Target, a DUF1694 domain-containing protein from Bacillaceae: MSKNIDDYLDRGMKGNPETKPSERREYLTQLRERIIIALTNGQVLNKKVYYPLEDLMKRYPQCHLYLDGELGYQNLSKYVRLAKANKVPFTMVDDKQFSTKIGLVLSNATAIDKENIFVEQEEFLRHLR

Starting design, a 63-residue minibinder: MSEEEWEELFERLKEEADEASLEKDPDTGWYKLTYRKDGFTITTYFEGDEILLELYELFLENR

A model of the two together, with the target as the first chain:
């Protein structure tokens, strides 16, 4: 891998037409192995907060929240406030060349290799506040 | 992280970006880092300097 951020991003984000999108583009810059939890764009658009996300922020003191900037601040602000309240750093990601279905991820500083990072819709709807 | 390491990481990021900036929010004391390259933009909000290390590792080196 090149030491240049530009080369790294290009290699992962602009592969040839037959190449699948890079893991980092799909997961808002993060490697799958580091992801604690992910919510889809549709889940983030819900007006209520998926409150177990806050419990995870407290459990993982070195976590970092990544947000799909395409959703707009109006839809992201509830999670921005949650991150600020818990002193969790957060990143808005805007990628003009790739549209992911993932609206946010909470990542860990090191690999945790969780088998399941998504929230089933029934589970999601039961834990809104 | 040492002051020299922090400064070096940000300068490495700046050299490779189309645009990069780091500023402090006067109301909250949080830092705001903006990085843009070829239609890709990140905006990161954080309190301390350890996040620059994570961004450096993300964009400049493999782990």
């Amino acid at each position: 891998m090149s030491k240049n951020i530009d080369d790294y991003l290009d290699r992962g984000m602009k592969g040839n037409p037959e190449t699948k999108p890079s893991e980092r583009r799909e997961y808002l810059t993060q490697l799958r192995e580091r992801i604690i939890i992910a919510l889809t764009n549709g889940q983030v658009l819900n007006k209520k907060v998926y409150y177990p996300l806050e419990d995870l922020m407290k459990r993982y003191p070195q976590c970092h929240l990544y947000l799909d900037g395409e959703l707009g601040y109006q839809n992201l602000s509830k999670y921005v406030r949650l991150a600020k309240a818990n002193k969790v750093p957060f990143t808005m990601v805007d990628d003009k060349q790739f549209s992911t279905k993932i609206g946010l991820v909470l990542s860990n500083a090191t690999a945790i290799d969780k088998e399941n990072i998504f929230v089933e819709q029934e589970e999601f709807l039961r834990h809104l506040r | 992280m040492s002051e020299e390491e922090w400064e070096e990481l940000f300068e490495r990021l700046k050299e490779e970006a189309d645009e990069a900036s780091l500023e402090k929010d006067p109301d909250t004391g949080w830092y705001k880092l903006t990085y843009r390259k070829d239609g890709f933009t990140i905006t990161t909000y954080f309190e301390g300097d350890e996040i620059l290390l994570e961004l450096y590792e993300l964009f400049l080196e493999n782990r």

The site centers on the target strand running from Phe90 to Asp95. The binder's third strand pairs with it, forming backbone hydrogen bonds from Thr41, Thr43 and Tyr45 to target Asp94, Met92 and Phe90. Binder Trp30 covers target residues 87 to 90, while the binder's second helix reaches target Ile5, Arg24, Thr29 and His64.

All complexes here are computed models, so the binding outcomes are predictions too, not measurements. Residues belong to the binder unless marked as the target's, and each trial is compared with the incumbent, the best design so far.

## Trial 1: T44S and L53R

Thr44 hydrogen-bonds to and rests against target Thr91, while Leu53, in the second helix, has no stable contact. With T44S and L53R, the design is predicted to bind better and becomes the incumbent.

Ser44 keeps both interactions, and Arg53 grazes target Ala109. The binder shifts, bringing Arg12, Glu54 and Tyr56 to target Asp6, His64 and Tyr8, respectively, as Ile51 loses its contacts and Leu58 leaves target Arg24. The gain may come from this repositioning, but neither mutation can be credited alone.

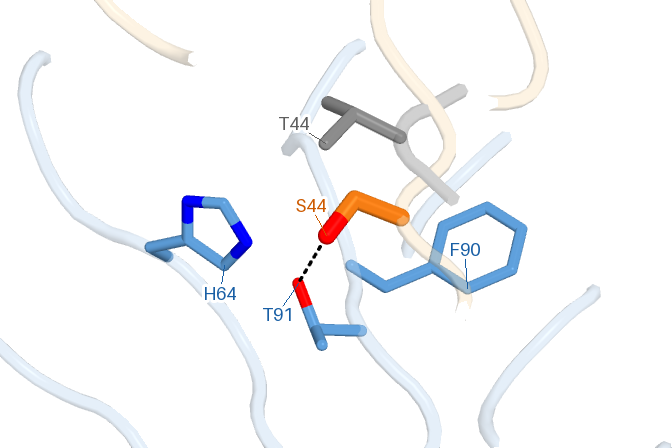
T44S beside target His64, Phe90 and Thr91, with the old side chain gray, the new one orange and target residues blue. These views use one predicted model apiece and draw its polar contacts as dashes; the discussion ignores those that don't recur across predictions.

## Trial 2: L9I

L9I alters a first-helix leucine lying against target Ile5 and Leu9. Predicted binding is about the same, and the incumbent stays. Isoleucine touches the same pair, suggesting that either similarly sized side chain fits.

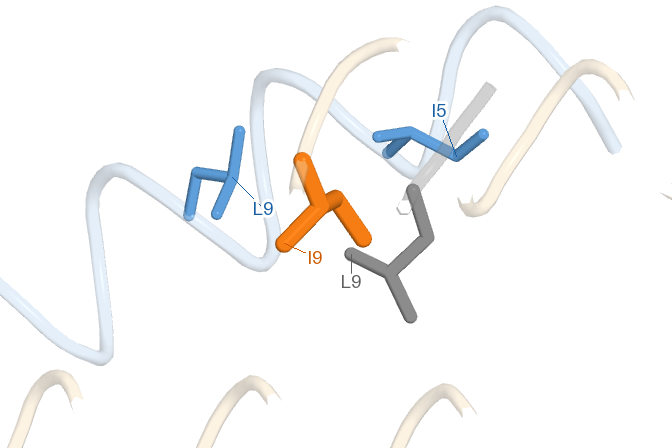
L9I beside target Ile5 and Leu9.

## Trial 3: Y45I and R53Q

Y45I replaces the tyrosine that pairs with and leans on target Phe90, and R53Q the arginine grazing target Ala109. The variant is predicted to bind far worse and is dropped.

Ile45 keeps both interactions, but Gln53 has no lasting partner. The binder moves, separating Arg12 from target Asp6 and Phe59 from target Leu9. An aromatic ring at 45 may help seat the strand, though either mutation could be responsible.

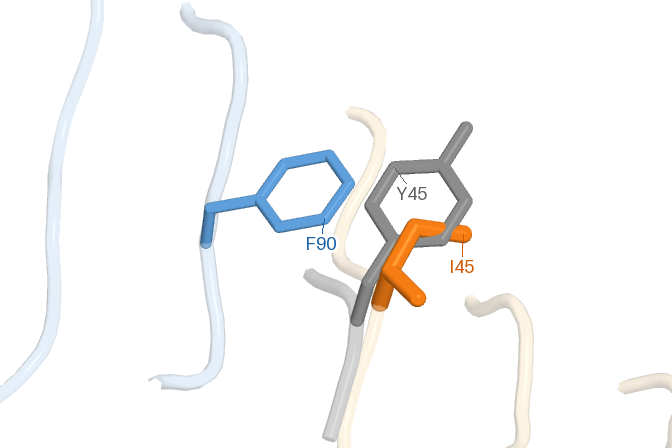
Y45I beside target Phe90.

## Trial 4: L9Y

L9Y puts tyrosine where leucine meets target Ile5 and Leu9. Predicted binding is far worse, so leucine stays. The variant has no reliable modeled placement, leaving no contacts to interpret; the larger ring may simply not fit.

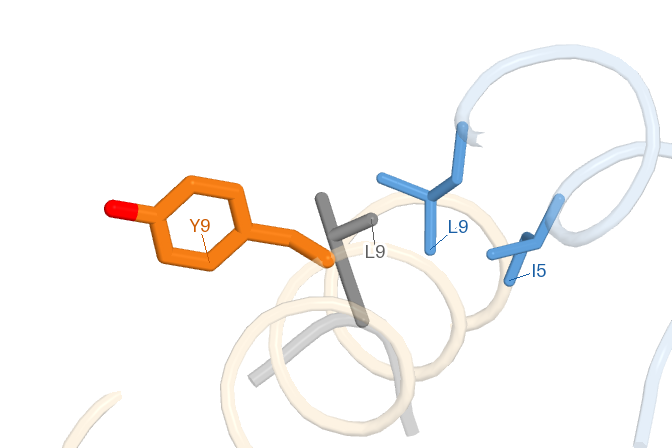
L9Y laid onto the incumbent's pose, near target Ile5 and Leu9.

## Trial 5: S44N and Y45F

S44N and Y45F change the neighbors that engage target Thr91 and Phe90. Together they are predicted to bind far worse, and the incumbent stands.

Local contacts survive, yet Glu54, Tyr56 and Glu57 lose their links to target His64, Tyr8 and Arg34. A change on the strand may disturb the second helix, but this trial cannot separate the two mutations.

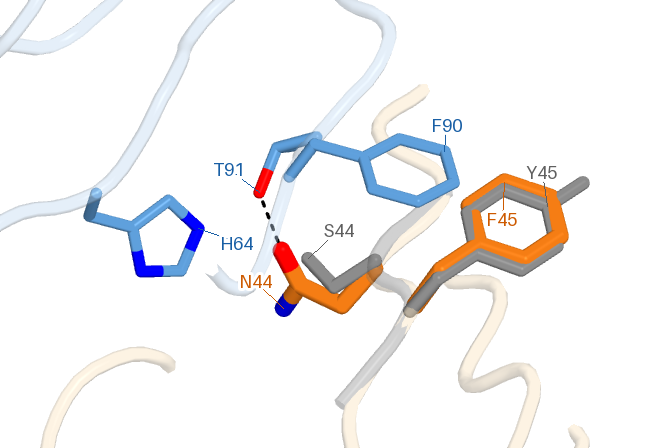
S44N and Y45F beside target His64, Phe90 and Thr91.

## Trial 6: F40D

Phe40, at the start of the third strand, contacts target Thr29, Val93 and Asp95. F40D is predicted to bind worse and is not kept.

Asp40 sits close to target Asp95, and the loop residues Asp38 and Gly39 lose their hydrogen bonds to target Gln97 and Lys96. Repulsion between the two carboxylates probably loosens this end of the pairing.

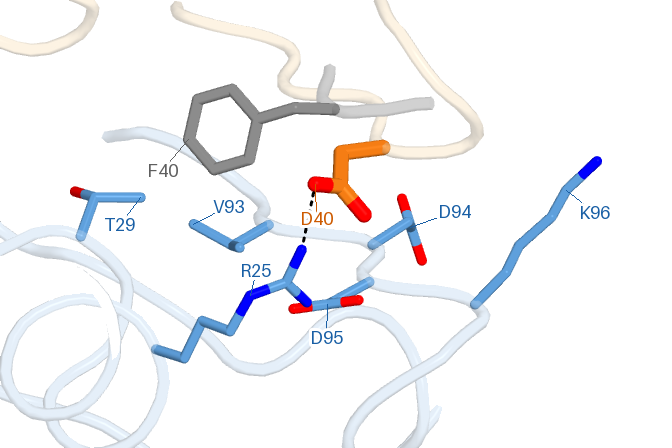
F40D among target Thr29, Val93, Asp95 and Lys96.

## Trial 7: R12F and F59D

Arg12 forms a salt bridge with target Asp6 and touches target Leu9; Phe59 rests on target Leu9 and Met13. Introducing R12F and F59D makes predicted binding worse, and both are discarded.

Neither new residue holds a contact, and the shifted binder loses packing against target Thr91 and Tyr8. Removing the salt bridge and placing a charge beside hydrophobic side chains are both plausible costs.

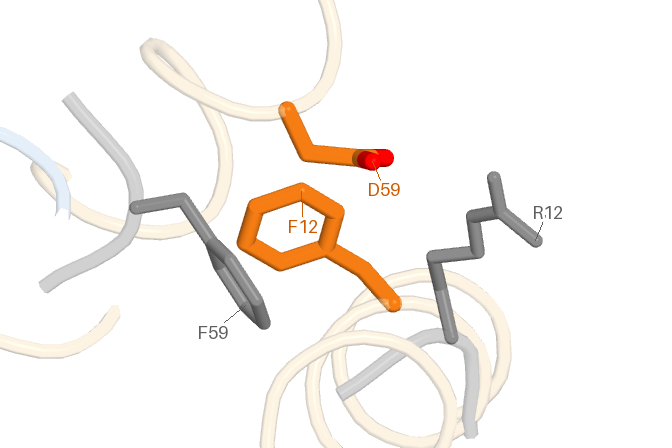
F59D and R12F, with the old binder laid onto the new pose and no target residue near enough to draw.

## Trial 8: Y35F, E61F and R63Y

Y35F changes a second-strand residue with no stable contact. E61F replaces a glutamate salt-bridged to target Arg24 and Arg34, and R63Y a terminal arginine brushing target Gly12 and Glu18. The prediction is essentially unchanged, so none is kept.

Phe35 stays uninvolved, Phe61 lies against target Arg24, Arg25 and Thr29, and Tyr63 meets target Met13. New packing may offset the lost salt bridges.

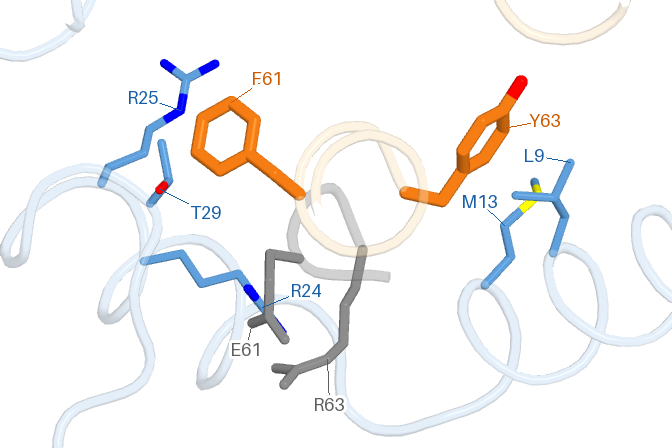
E61F and R63Y near target Met13, Arg24, Arg25 and Thr29, with the old binder laid onto the new pose.

## Trial 9: Y35V and F40L

Y35V alters the same noncontacting tyrosine, while F40L replaces the ring touching target Thr29, Val93 and Asp95. This pair is predicted to bind about as well as the incumbent, which remains.

Of those partners, Leu40 retains only target Asp95. The binder shifts, bringing Leu58 onto target Thr29 but losing links to target Asp6, His64 and Tyr8. The mutations could be individually neutral or could cancel.

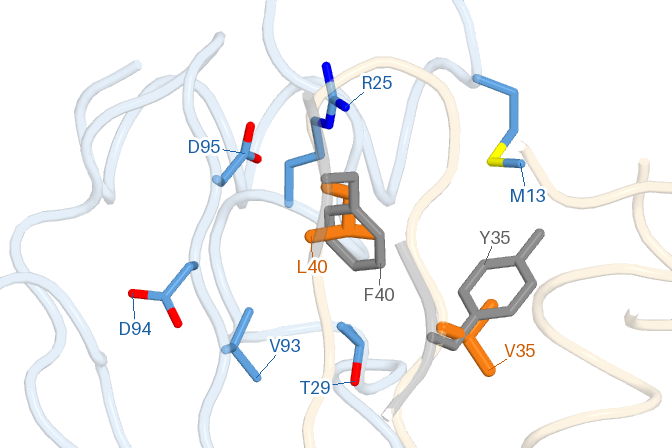
F40L and Y35V with target Met13, Thr29, Val93 and Asp95.

## Trial 10: W30Y and N62M

Trp30, on the second strand, spans target Lys87, Val88, Pro89 and Phe90, whereas Asn62 has no regular partner. With W30Y and N62M, the design is predicted to bind worse and is set aside.

Tyr30 only skims target Lys84 and Lys87. As the binder moves, Met62 and Leu58 settle on target Arg24 and Thr29, but links to target His64, Tyr8 and Arg34 disappear. Losing tryptophan's broad surface is a likely cause, although it is not isolated.

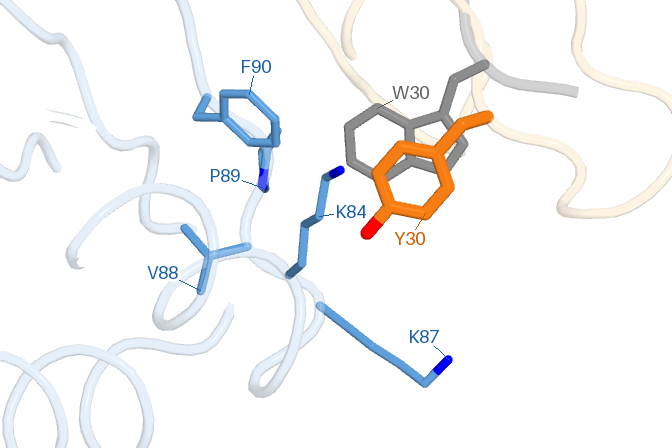
W30Y beside target Lys84, Lys87, Val88, Pro89 and Phe90.

## Trial 11: F40L

F40L now comes alone, replacing the phenylalanine against target Thr29, Val93 and Asp95. The result is predicted to bind better and becomes the incumbent.

Leu40 touches only target Asp95, and Ile42 loses its packing on target Thr91, so the contacts do not explain the gain. A smaller, uncharged side chain may fit more easily. The comparison suggests that Y35V offsets this benefit in trial 9.

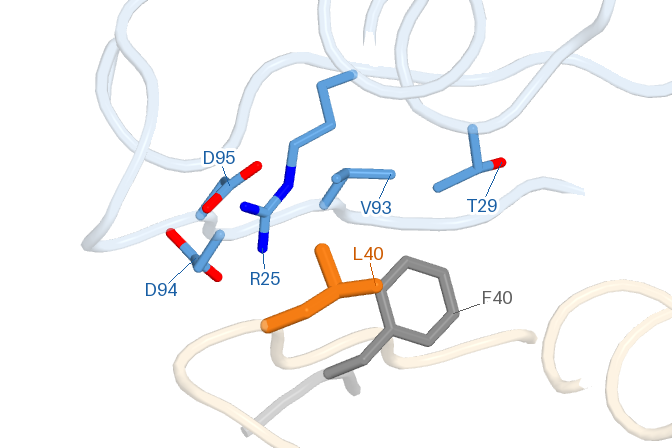
F40L among target Thr29, Val93 and Asp95.

## Trial 12: L9N, L60M and E61R

In this incumbent, Leu9 touches target Ile5, Leu60 touches target Met13, and Glu61 forms a salt bridge with target Arg24. L9N, L60M and E61R leave predicted binding about level and are not adopted.

Asn9 and Met60 make no lasting contacts, while Arg61 rests on target Thr29. Either the lost interactions matter little or the new packing compensates.

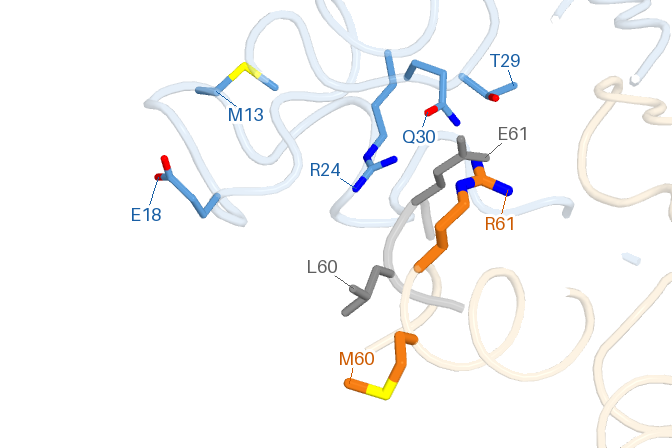
E61R and L60M near target Met13, Arg24 and Thr29.

## Trial 13: E61I

E61I replaces the second-helix glutamate paired with target Arg24. Predicted binding is better, and the mutation is carried forward.

Ile61 trades the salt bridge for packing against target Thr29, whose methyl group may suit a compact hydrophobic neighbor. Phenylalanine and arginine also reach that threonine without a net gain, though both come with other mutations.

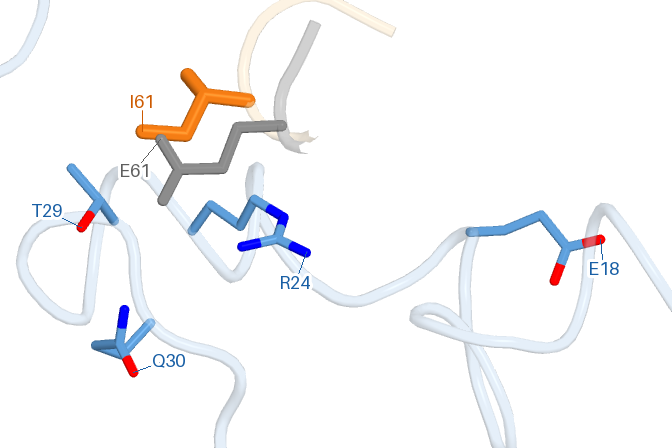
E61I near target Glu18, Arg24, Thr29 and Gln30.

## Trial 14: I42F

Ile42, midway along the third strand, lightly touches target Thr29, Thr91 and Met92. The I42F variant is predicted to bind worse, so isoleucine stays.

Phe42 makes fuller contact, with target Thr29, Thr91 and Val93, which does not account for the loss. Its ring may crowd the paired strands.

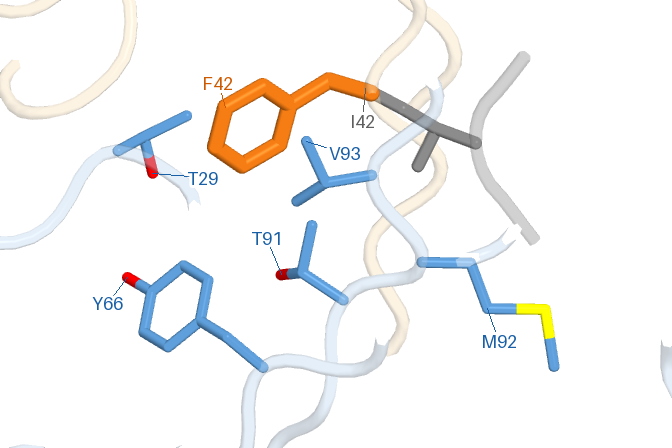
I42F among target Thr29, Thr91, Met92 and Val93.

## Trial 15: L40R, I42Y and R63Q

Leu40 lies against target Asp95, Ile42 keeps its light contacts, and Arg63 has no stable partner. Combining L40R, I42Y and R63Q gives worse predicted binding, and the incumbent holds.

Arg40 still touches target Asp95 but approaches the positively charged target Arg25. Tyr42 meets target Thr29 and Val93, Gln63 stays free, and Asp38 loses its bond to target Gln97. Repulsion at 40 and bulk at 42 could each contribute.

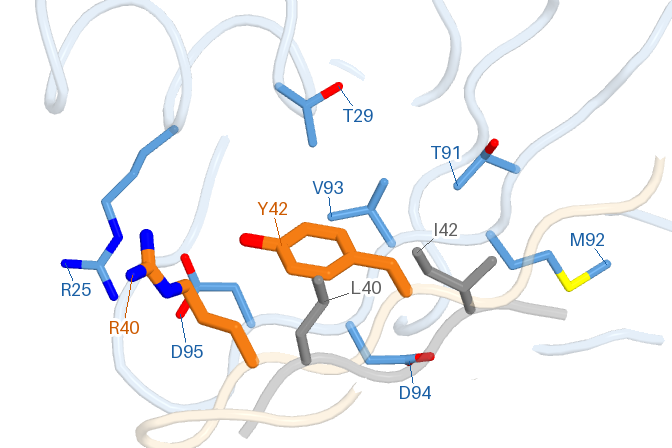
I42Y and L40R near target Arg25, Thr29, Val93 and Asp95.

## Trial 16: S44N

S44N by itself replaces the serine hydrogen-bonded to target Thr91. It is predicted to bind worse and is dropped.

Asn44 preserves the bond and the packing, so the contacts offer no explanation; space may favor a smaller side chain. S44N thus probably accounts for at least part of the loss in trial 5.

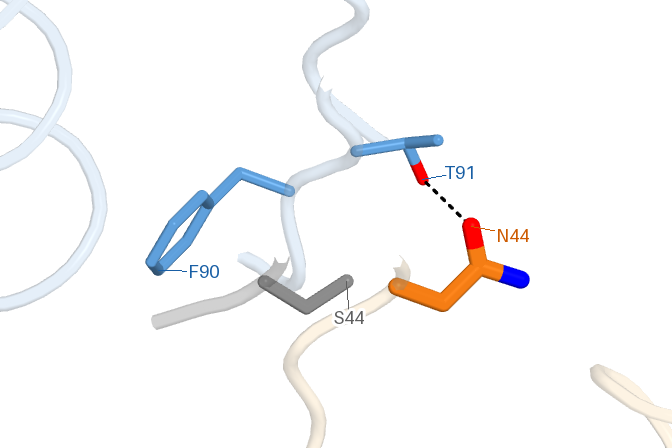
S44N beside target Phe90 and Thr91.

## Trial 17: Y45F, E54V and L60E

Tyr45 pairs with target Phe90, Glu54 hydrogen-bonds to target His64, and Leu60 grazes target Arg24. With Y45F, E54V and L60E, the design is predicted to bind better and takes over as incumbent.

Phe45 preserves the backbone bond and packing, Val54 only brushes target His64, and Glu60 forms salt bridges with target Arg24 and Arg34. That charge pairing is a plausible source of the gain, but no mutation is tested separately.

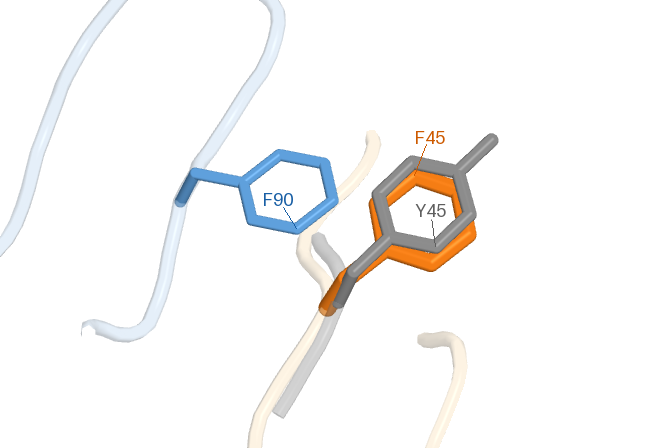
Y45F beside target Phe90.

## Trial 18: G39D, F45R and R63Y

Gly39 shares a backbone hydrogen bond with target Lys96, Phe45 engages target Phe90, and Arg63 is free. G39D, F45R and R63Y together are predicted to bind far worse and are rejected.

The model cannot place this variant reliably. Losing glycine may strain the loop, and arginine may be a poor substitute for the ring at 45, but both explanations are conjecture.

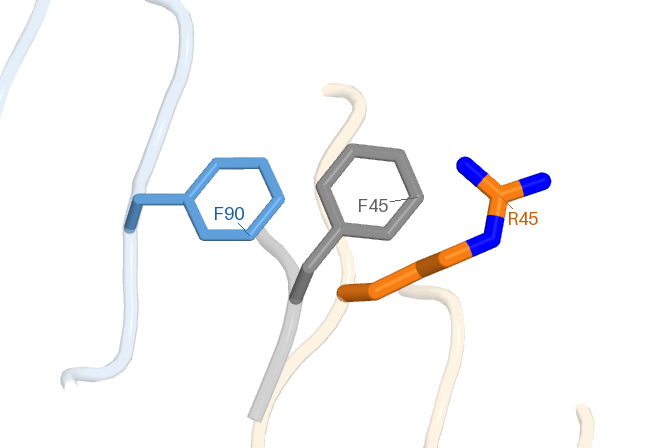
F45R laid onto the incumbent's pose, beside target Phe90.

## The resulting design

The best design overall is that of trial 17: MSEEEWEELFERLKEEADEASLEKDPDTGWYKLTYRKDGLTITSFFEGDEILRVLYELFEINR

It carries F40L, T44S, Y45F, L53R, E54V, L60E and E61I. Its interface is modeled with confidence, and it is predicted to bind far better than the starting design.

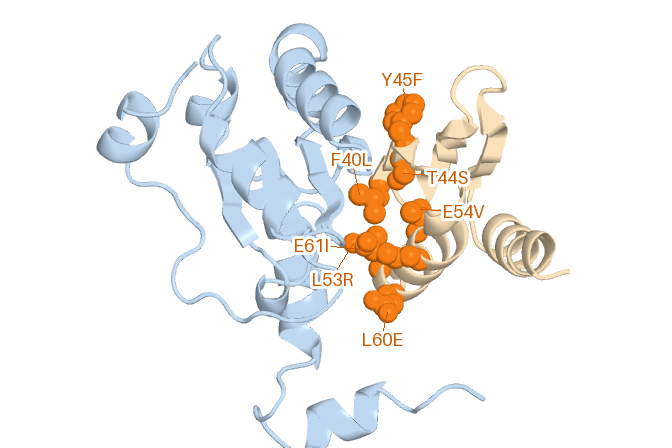
The final complex, with the target pale blue, the binder pale orange and side chains that differ from the start as orange spheres.

The predictions favor a binder that pairs with the target's Phe90 to Asp94 through the backbone at 41, 43 and 45, extended by loop bonds from Asp38 and Gly39. Along that strand, they prefer modest side chains: leucine over phenylalanine at 40, isoleucine over phenylalanine at 42, and serine over asparagine at 44. Tryptophan at 30 and an aromatic ring at 45 appear to suit the surface around target Phe90, although that evidence comes from combined mutations.

On the second helix, the favored arrangement puts Ile61 against target Thr29, Glu57 and Glu60 opposite target Arg24 and Arg34, and Arg53 at the backbone of target Gln62. The predictions argue against tyrosine at 9, a negative charge at 40 and a ring at 42. Less certainly, they also disfavor arginine at 40 or 45, aspartate at 39, and giving up Arg12 and Phe59 together.